Substitutions in a nanobody designed against a Bacteroidota acetyltransferase

Target, an acetyltransferase from Bacteroidota (possibly a single domain): MKTAKELMLASEPYRAMGKELFEDRQYAKEELYKYNSLAPSKIKERNQIIKKLFAKTGSRLFIEPPFRCDYGYNIEIGDNFYANYNCTILDGAKVSIGENVMFAPNVSLFTAGHPIHATPRNEGVGICLSYYYRRQCMDRR

Starting nanobody, numbered sequentially along the chain: QVQLVESGGGLVQVGGSLRLSCVVSGSIGSGGRMGWYRQAPGKRREMVADIYPDGRANYAGSVKGRFTISRDNAKKTSYLQMNNVKPEDTGVYYCRLRAADIYWGQGTQVTVSS

Modelled complex:
């Protein structure tokens, strides 16, 4: 017999984890709102936001706004990273980007099993598989 | 390799103060949420406080107003200032880093004596 009480008890840890992840996504959204609202000349300020947001970066990086990611802390990039306009990284799982990588405009990276995009009511939770990119989009221009 | 090392635990009198520190070592930036959790004997590990890289902090209701979490991103260190401690605050305090993975320290004992 699978009672509503048994299902509710099993969901209590899940709801706590869902709240934590939601708060993490809200933090990234707030930081990226600042990022995407800075004047073009504010290059240092944009880089500082990225260095705080990502799990790991190199010393040299340049990401053209607008930029969006879900968490930031699942993203590691190597040195001399460049991304052109409209880059989106849905980092529900780990995203590792190597050294000297250049993204063309409109590059989108989606980790498999995007459970982080699903709200608790959609129950789209799955195990995010690590998605590793050594070089995603070499210069195509 | 990422490691978390807590320090500052020990014996403290009721109403007293203690400051815990957690240093993160290894090749990792300041992007993660840092936090302190505690576990009393026979109880589940519970969140005490956590803090985002920009300084936004959250507290458990039982410690709000008495404990303060802070962080120094350059030193990759978080601090938990424990003021007006109570017997209920006794337990092992664990540092936690939420980043690409979840990292835990080994814990430091805090004992509040009456």
């Amino acid at each position: 017999m699978k009672t509503a009480k048994e299902l509710m008890l099993a969901s209590e840890p899940y709801r706590a984890m869902g709240k934590e992840l939601f708060e993490d996504r809200q933090y990234a959204k707030e930081e990226l709102y600042k990022y995407n609202s800075l004047a073009p000349s504010k290059i240092k300020e944009r880089n500082q936001i990225i260095k705080k947001l990502f799990a790991k970066t190199g010393s040299r990086l340049f990401i053209e706004p607008p930029f969006r990611c879900d968490y930031g802390y699942n993203i590691e990039i190597g040195d001399n990273f460049y991304a052109n306009y409209n880059c989106t990284i849905l980092d529900g799982a780990k995203v590792s980007i190597g050294e000297n990588v250049m993204f063309a405009p409109n590059v989108s990276l989606f980790t498999a099993g995007h459970p982080i995009h699903a709200t608790p009511r959609n129950e789209g939770v799955g195990i995010c598989l690590s998605y590793y990119y050594r070089r995603q989009c070499m210069d195509r221009r | 390799q990422v490691q978390l090392v807590e320090s500052g635990g020990g014996l403290v009198q009721v109403g007293g103060s203690l400051r815990l520190s957690c240093v993160v070592s290894g090749s990792i930036g300041s992007g993660g949420r840092m936090g302190w959790y505690r576990q009393a004997p026979g109880k589940r590990r519970e969140m005490v406080a956590d803090i985002y890289p920009d300084g936004r902090a959250n507290y458990a209701g039982s410690v709000k107003g008495r404990f303060t979490i802070s962080r120094d991103n350059a030193k990759k260190t978080s601090y938990l200032q424990m003021n007006n401690v109570k017997p209920e605050d006794t337990g092992v305090y664990y540092c936690r880093l939420r980043a690409a993975d979840i990292y835990w320290g080994q814990g430091t004992q805090v004992t509040v004596s009456s």

All structures are computed models of the target with its binder, and all binding outcomes are predictions drawn from them, not measurements.

Variant 1. Changing Ser27 to Ala and Arg33 to Ser in CDR1 of the starting design, the initial template, is expected to reduce affinity sharply. Ser27 only grazes target Lys56, whereas Arg33 forms salt bridges with Glu20, Glu23 and Asp24 on a target helix. The variant cannot be placed on the target with confidence. Losing the positive charge that faces this acidic patch is the likelier cause, although the substitutions are not tested separately.

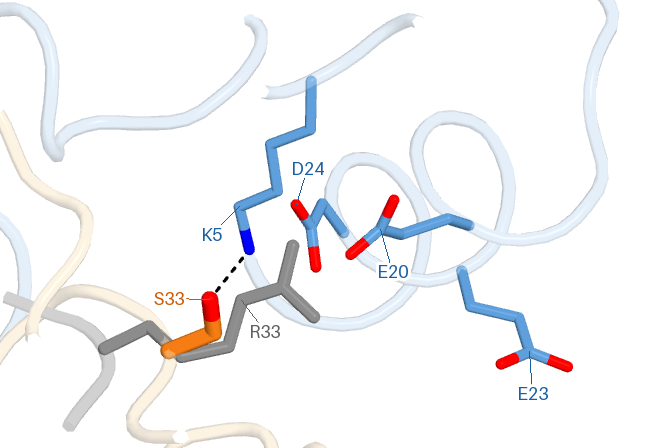
Arg33 to Ser near target Glu20, Glu23 and Asp24, with the old side chain gray, the new one orange and target residues blue. In every panel, a dashed line is a polar contact in that particular model; the text counts only contacts that most of the models share.

Variant 2. With Tyr52 to Phe in CDR2, the nanobody is predicted to bind more weakly. Tyr52 hydrogen-bonds to target Asp24 and the Glu23 backbone, and packs against Asp24 and Tyr27. Phe keeps only the Tyr27 packing. The binder shifts, and its Arg33 loses the salt bridge to target Glu20. Since Phe lacks only the hydroxyl, that group probably helps to position CDR2 on the helix.

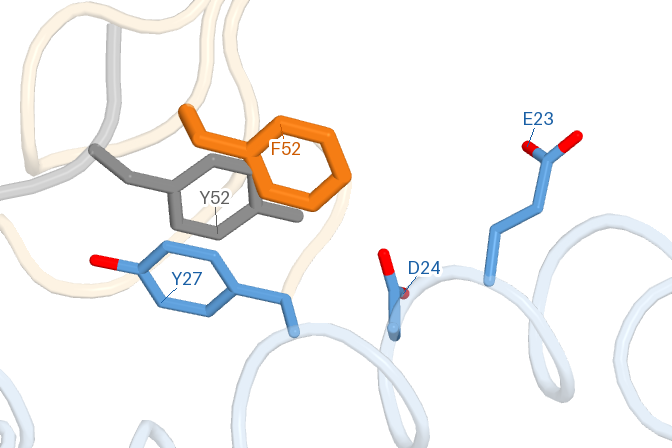
Tyr52 to Phe with target Glu23, Asp24 and Tyr27.

Variant 3. Predicted affinity falls steeply when Tyr52 to His is combined with Asp54 to Thr in CDR2. In the template, Asp54 rests on target Tyr27 and hydrogen-bonds to it through the backbone, but lies close to the like-charged Glu31. No reliable complex emerges for the variant. His may be too short to reach the partners of the Tyr52 hydroxyl, but Thr54 could also contribute.

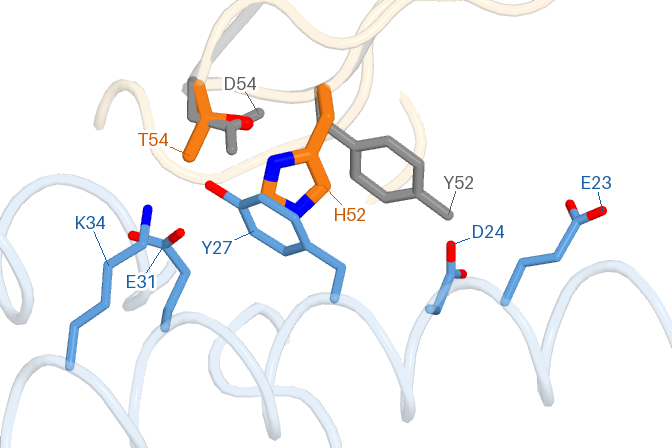
Tyr52 to His and Asp54 to Thr, laid onto the template's pose, with target Glu23, Asp24, Tyr27 and Glu31.

Variant 4. Tyr52 to Glu is predicted to make binding far weaker. The modeled placement is again too uncertain to give contacts. Glu removes the ring that packs on target Tyr27 and would bring a negative charge toward Glu23 and Asp24, plausibly replacing hydrogen bonds with repulsion.

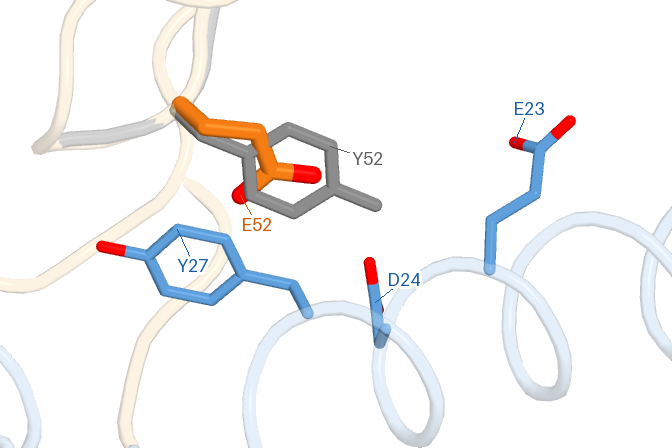
Tyr52 to Glu, laid onto the template's pose, with target Glu23, Asp24 and Tyr27.

Variant 5. Pro53 to Gly in CDR2 leaves predicted affinity essentially unchanged. Pro53 packs against target Tyr27, while Gly only brushes Tyr27 and Lys52. Binder Arg56 also loses its packing on target Glu30. These contacts seem dispensable here, or else a more flexible loop offsets their loss. The template keeps Pro53.

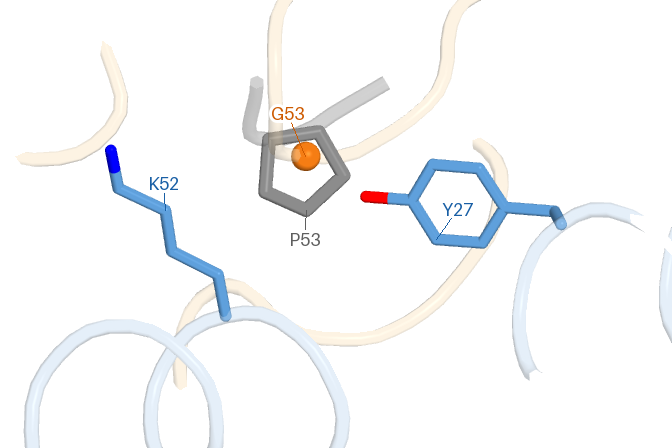
Pro53 to Gly with target Tyr27 and Lys52.

Variant 6. Tyr52 to Trp together with Asp54 to Glu is expected to reduce affinity. Trp packs on target Glu23, Asp24 and Tyr27 without the hydrogen bonds that Tyr makes. Glu54 keeps the Tyr27 contacts and now presses against target Glu31, still acid beside acid. Binder Arg56 loses its salt bridge to Glu31 and its packing on target Tyr27 and Glu30. The added bulk apparently fails to repay the lost polar contacts.

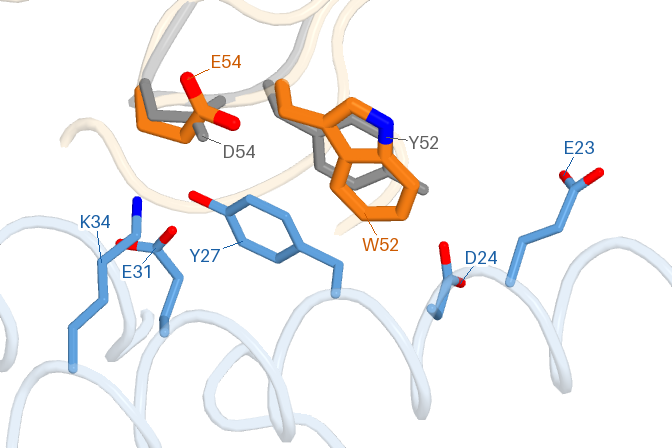
Tyr52 to Trp and Asp54 to Glu with target Glu23, Asp24, Tyr27 and Glu31.

Variant 7. A nanobody carrying Arg56 to Trp in CDR2 and Arg98 to Asn in CDR3 is predicted to bind much more weakly. Arg56 normally pairs with target Glu31 and packs on Tyr27 and Glu30, despite the like charge of Lys34 nearby. Arg98 packs on and hydrogen-bonds to Tyr73 in a target loop. The variant finds no dependable binding position, perhaps because separate parts of the interface are weakened at once.

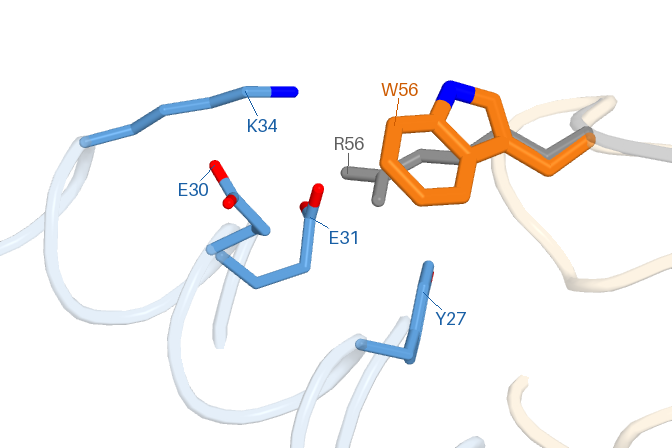
Arg56 to Trp, laid onto the template's pose, with target Tyr27, Glu30, Glu31 and Lys34.

Variant 8. Predicted affinity falls with Gly29 to Ser in CDR1. Gly29 makes a backbone-to-backbone hydrogen bond with Ala55 in a target loop. Ser instead packs on Ala55 and bonds to its backbone through the side chain, while binder Tyr52 loses its packing on target Asp24. The exchange may be a poor one, but these small differences do not clearly explain the result.

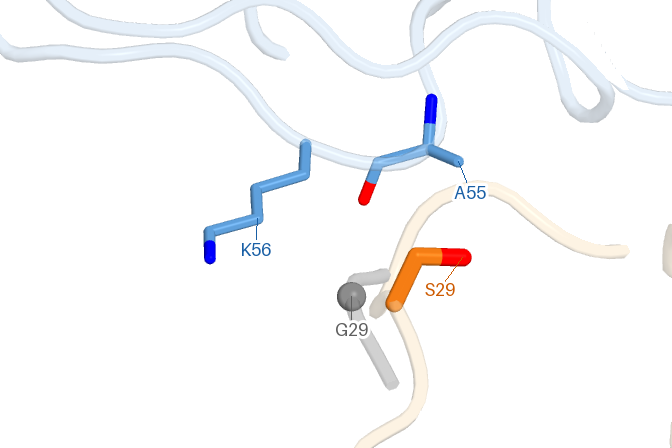
Gly29 to Ser with target Ala55 and Lys56, the template laid onto the new pose.

Variant 9. Asp54 to Lys is expected to reduce affinity greatly. Reversing the charge might seem to suit target Glu31, yet the variant has no well-defined placement, so no new contacts can explain the outcome. A long, positive side chain may be poorly tolerated near target Lys34 and the binder's own Arg56.

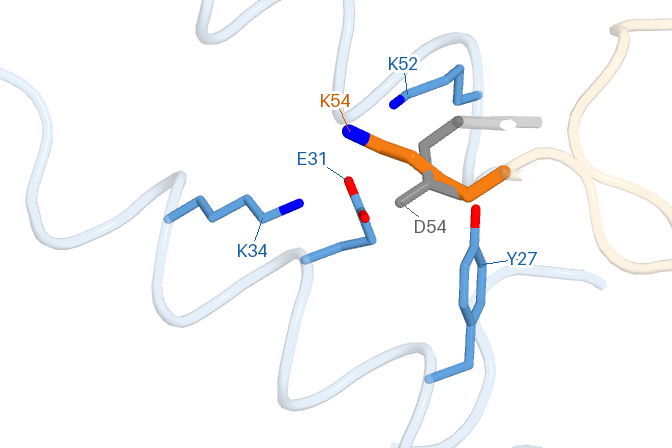
Asp54 to Lys with target Tyr27, Glu31, Lys34 and Lys52.

Variant 10. Tyr52 to Met gives a nanobody predicted to bind more weakly. Met packs on target Tyr27 but cannot reproduce the hydrogen bonds to Glu23 and Asp24. Binder Arg56 also loses its hold on target Tyr27, Glu30 and Glu31. As with Phe, hydrophobic contact alone appears insufficient at this position.

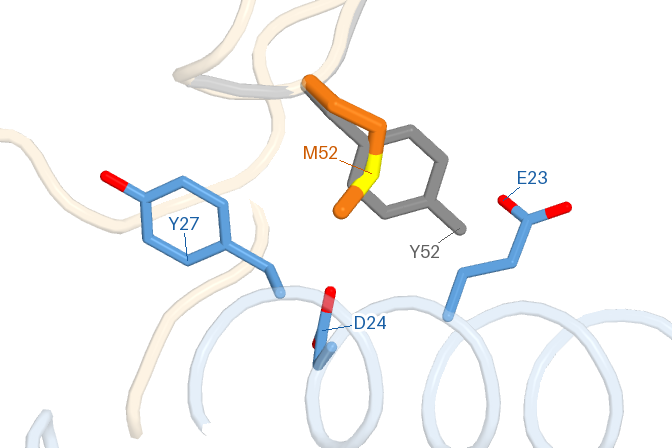
Tyr52 to Met with target Glu23, Asp24 and Tyr27, the template laid onto the new pose.

Variant 11. Combining Gly29 to Phe with Asp54 to Asn is expected to enhance affinity. Asn is about the size of Asp and keeps its contacts with target Tyr27, but it is neutral and now packs on and hydrogen-bonds to Glu31. Phe29 gives up the backbone bond to target Ala55 and makes no consistent contact, and binder Tyr52 and Arg56 lose some packing. Relief of the repulsion with Glu31 is a plausible explanation, though neither substitution is tested alone. Both enter the template.

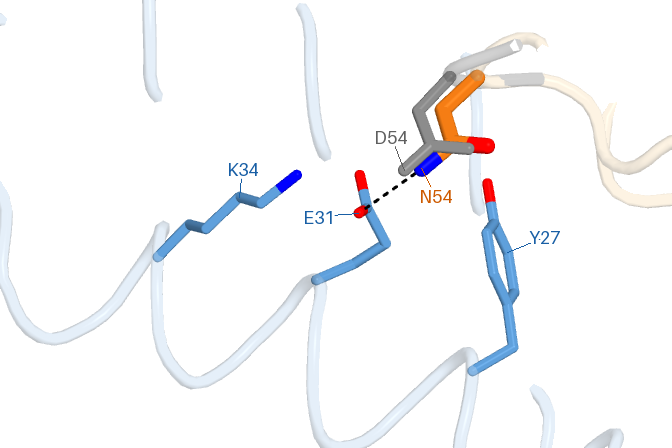
Asp54 to Asn with target Tyr27, Glu31 and Lys34.

Variant 12. With Arg33 to Lys, predicted affinity rises. In the current template, Arg33 forms salt bridges with target Glu23 and Asp24 and hydrogen-bonds to the Glu20 backbone. Lys pairs with Glu20 and Asp24 and packs on Glu20. Binder Tyr52 and Arg98 regain packing on target Asp24 and Tyr73, respectively. Against this, binder Gly31 and Asn54 lose backbone hydrogen bonds, and binder Asp50 approaches the like-charged target Glu20. The slimmer Lys may fit the acidic patch better while preserving the charge, and it is carried forward.

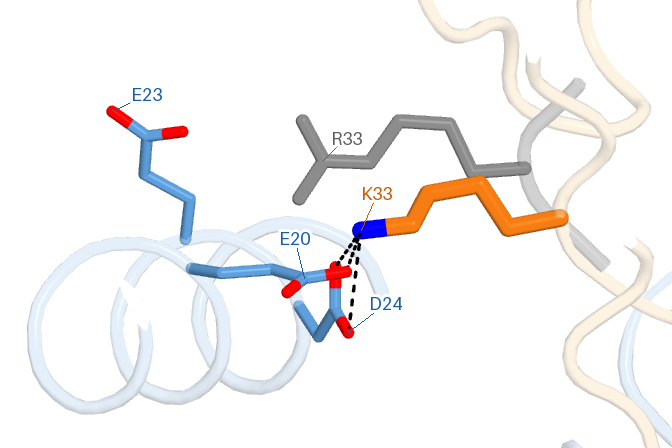
Arg33 to Lys with target Glu20, Glu23 and Asp24.

Variant 13. Tyr52 to Ile, paired with Ala99 to Met in CDR3, is predicted to bind far more weakly. Ile packs on target Tyr27 and Tyr73 but loses the hydrogen bond and packing with Asp24. Position 99 barely meets the target as either Ala or Met. The binder shifts, bringing its Phe29 onto target Asn74, Glu76 and Lys94 and pulling its Pro53 off target Tyr27 and Lys52. Loss of the Tyr52 anchor would fit the earlier variants, though Met99 may share responsibility.

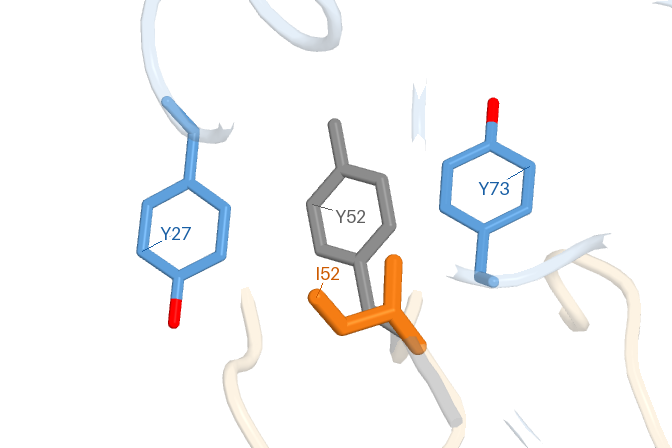
Tyr52 to Ile with target Tyr27 and Tyr73, the template laid onto the new pose.

Variant 14. Pro53 to Gly, now made alongside Phe29, Lys33 and Asn54, is predicted to bind more tightly. Pro packs on target Tyr27 and Lys52, which Gly hardly reaches. The gains lie elsewhere: binder Ser27 hydrogen-bonds to and packs on target Lys56, and binder Lys33 packs on target Asp24. A more flexible CDR2 may let CDR1 settle closer. The same substitution is neutral in variant 5, so its value appears to depend on the surrounding residues. Gly53 joins the template.

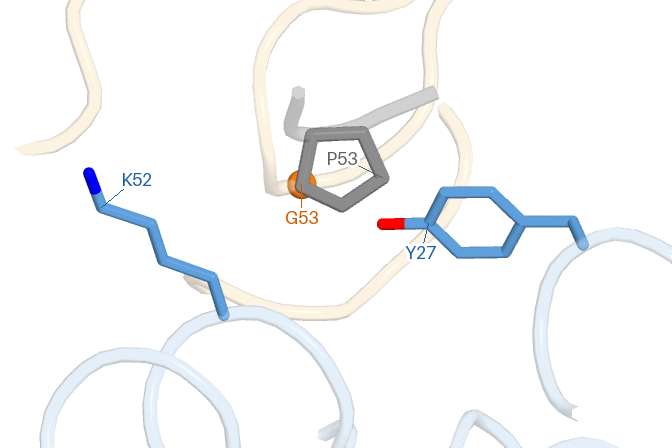
Pro53 to Gly with target Tyr27 and Lys52.

Variant 15. Predicted affinity falls when Phe29 to Gln accompanies Gly32 to Tyr in CDR1. In this template, Phe29 packs on target Ala55 and Lys56. Gln keeps the Lys56 packing and adds hydrogen bonds to Thr57 and the Ala55 backbone, while Tyr32, like Gly, only skims the target. Binder Ser27 and Lys33 lose their packing on target Lys56 and Asp24, respectively. The new hydrogen bonds apparently do not compensate, and either substitution could be responsible.

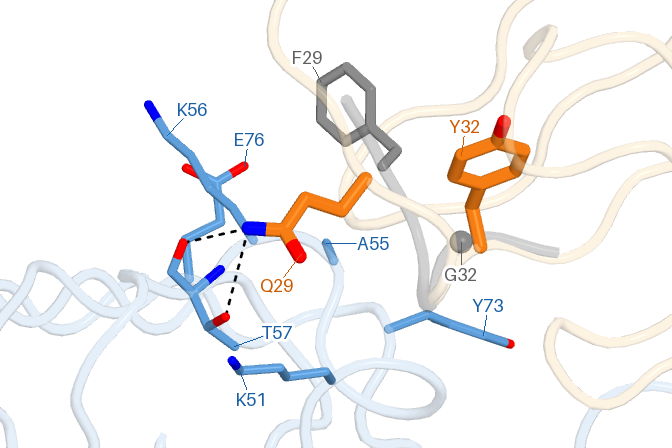
Phe29 to Gln and Gly32 to Tyr with target Ala55, Lys56, Thr57 and Tyr73.

Variant 16. Gly31 to Leu in CDR1 with Arg56 to Ile in CDR2 is expected to reduce affinity substantially. The backbone hydrogen bond from position 31 moves from target Phe54 to Ala55. Ile56 packs on target Tyr27 but cannot replace the salt bridge that Arg56 now makes with Glu30. Binder Ser27 and Phe29 lose contacts with target Lys56 and Ala55, although binder Arg98 gains a hydrogen bond to target Tyr73. Both the missing charge and a displaced CDR1 probably matter.

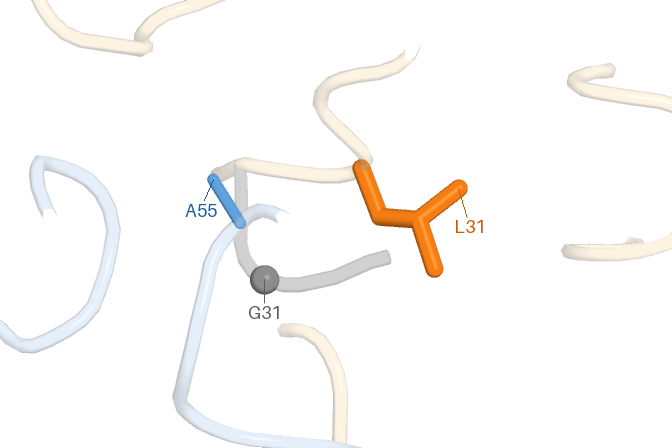
Gly31 to Leu with target Ala55, the template laid onto the new pose.

Variant 17. With Gly32 to Glu, the nanobody is predicted to bind more weakly. Gly32 lies at the edge of contact with target Phe54, Ala55 and Tyr73, whereas Glu packs on Ala55. Binder Ile28 gains packing on target Lys56, and binder Arg98 a hydrogen bond to target Tyr73. However, binder Ser27 loses its contacts with Lys56, and Phe29 its packing on Ala55. Consistent with variant 15, a side chain here seems to disturb how CDR1 lies against the target.

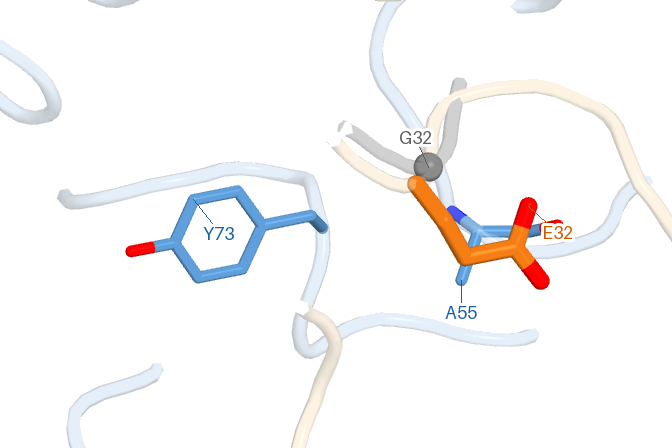
Gly32 to Glu with target Ala55 and Tyr73.

The best design overall is variant 14, which carries Gly29 to Phe, Arg33 to Lys, Pro53 to Gly and Asp54 to Asn. Its interface is modeled with confidence, and it is predicted to bind much more tightly than the starting nanobody.

Final nanobody: QVQLVESGGGLVQVGGSLRLSCVVSGSIFSGGKMGWYRQAPGKRREMVADIYGNGRANYAGSVKGRFTISRDNAKKTSYLQMNNVKPEDTGVYYCRLRAADIYWGQGTQVTVSS

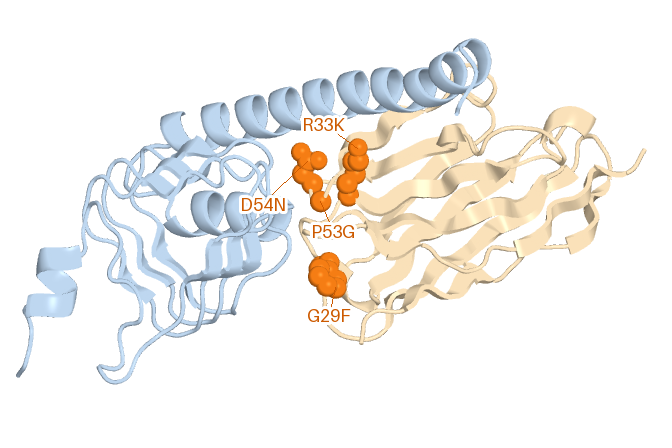
The final complex, with the target pale blue, the binder pale orange and side chains that differ from the start shown as orange spheres.

The predictions favor a binder that meets the target's acidic helix with positive charges and hydrogen-bond donors. Binder Lys33, preferred over Arg, pairs with target Glu20 and Asp24, while binder Arg96 and Arg56 pair with target Glu20 and Glu30, respectively. Position 52 calls for Tyr, which both packs on target Tyr27 and hydrogen-bonds to Asp24; every variant replacing it is predicted to bind more weakly. The favored CDR2 continues with flexible Gly53 and a small, neutral amide, Asn54, beside target Tyr27 and Glu31.

Along the target loop from Phe54 to Lys56, the models favor backbone hydrogen bonds from binder Ser30 and Gly31, flanked by contacts from Ser27 and Phe29, with Gly kept at position 32. In CDR3, Arg98 and Ala100 hold target Tyr73, and Asp101 pairs with target Lys94, although no variant isolates their contributions. The predictions argue against an acid or a purely hydrophobic residue at binder position 52, Lys at 54 and larger side chains at 32. On the evidence of paired substitutions only, they also discourage removing the positive charge at 33 or 56.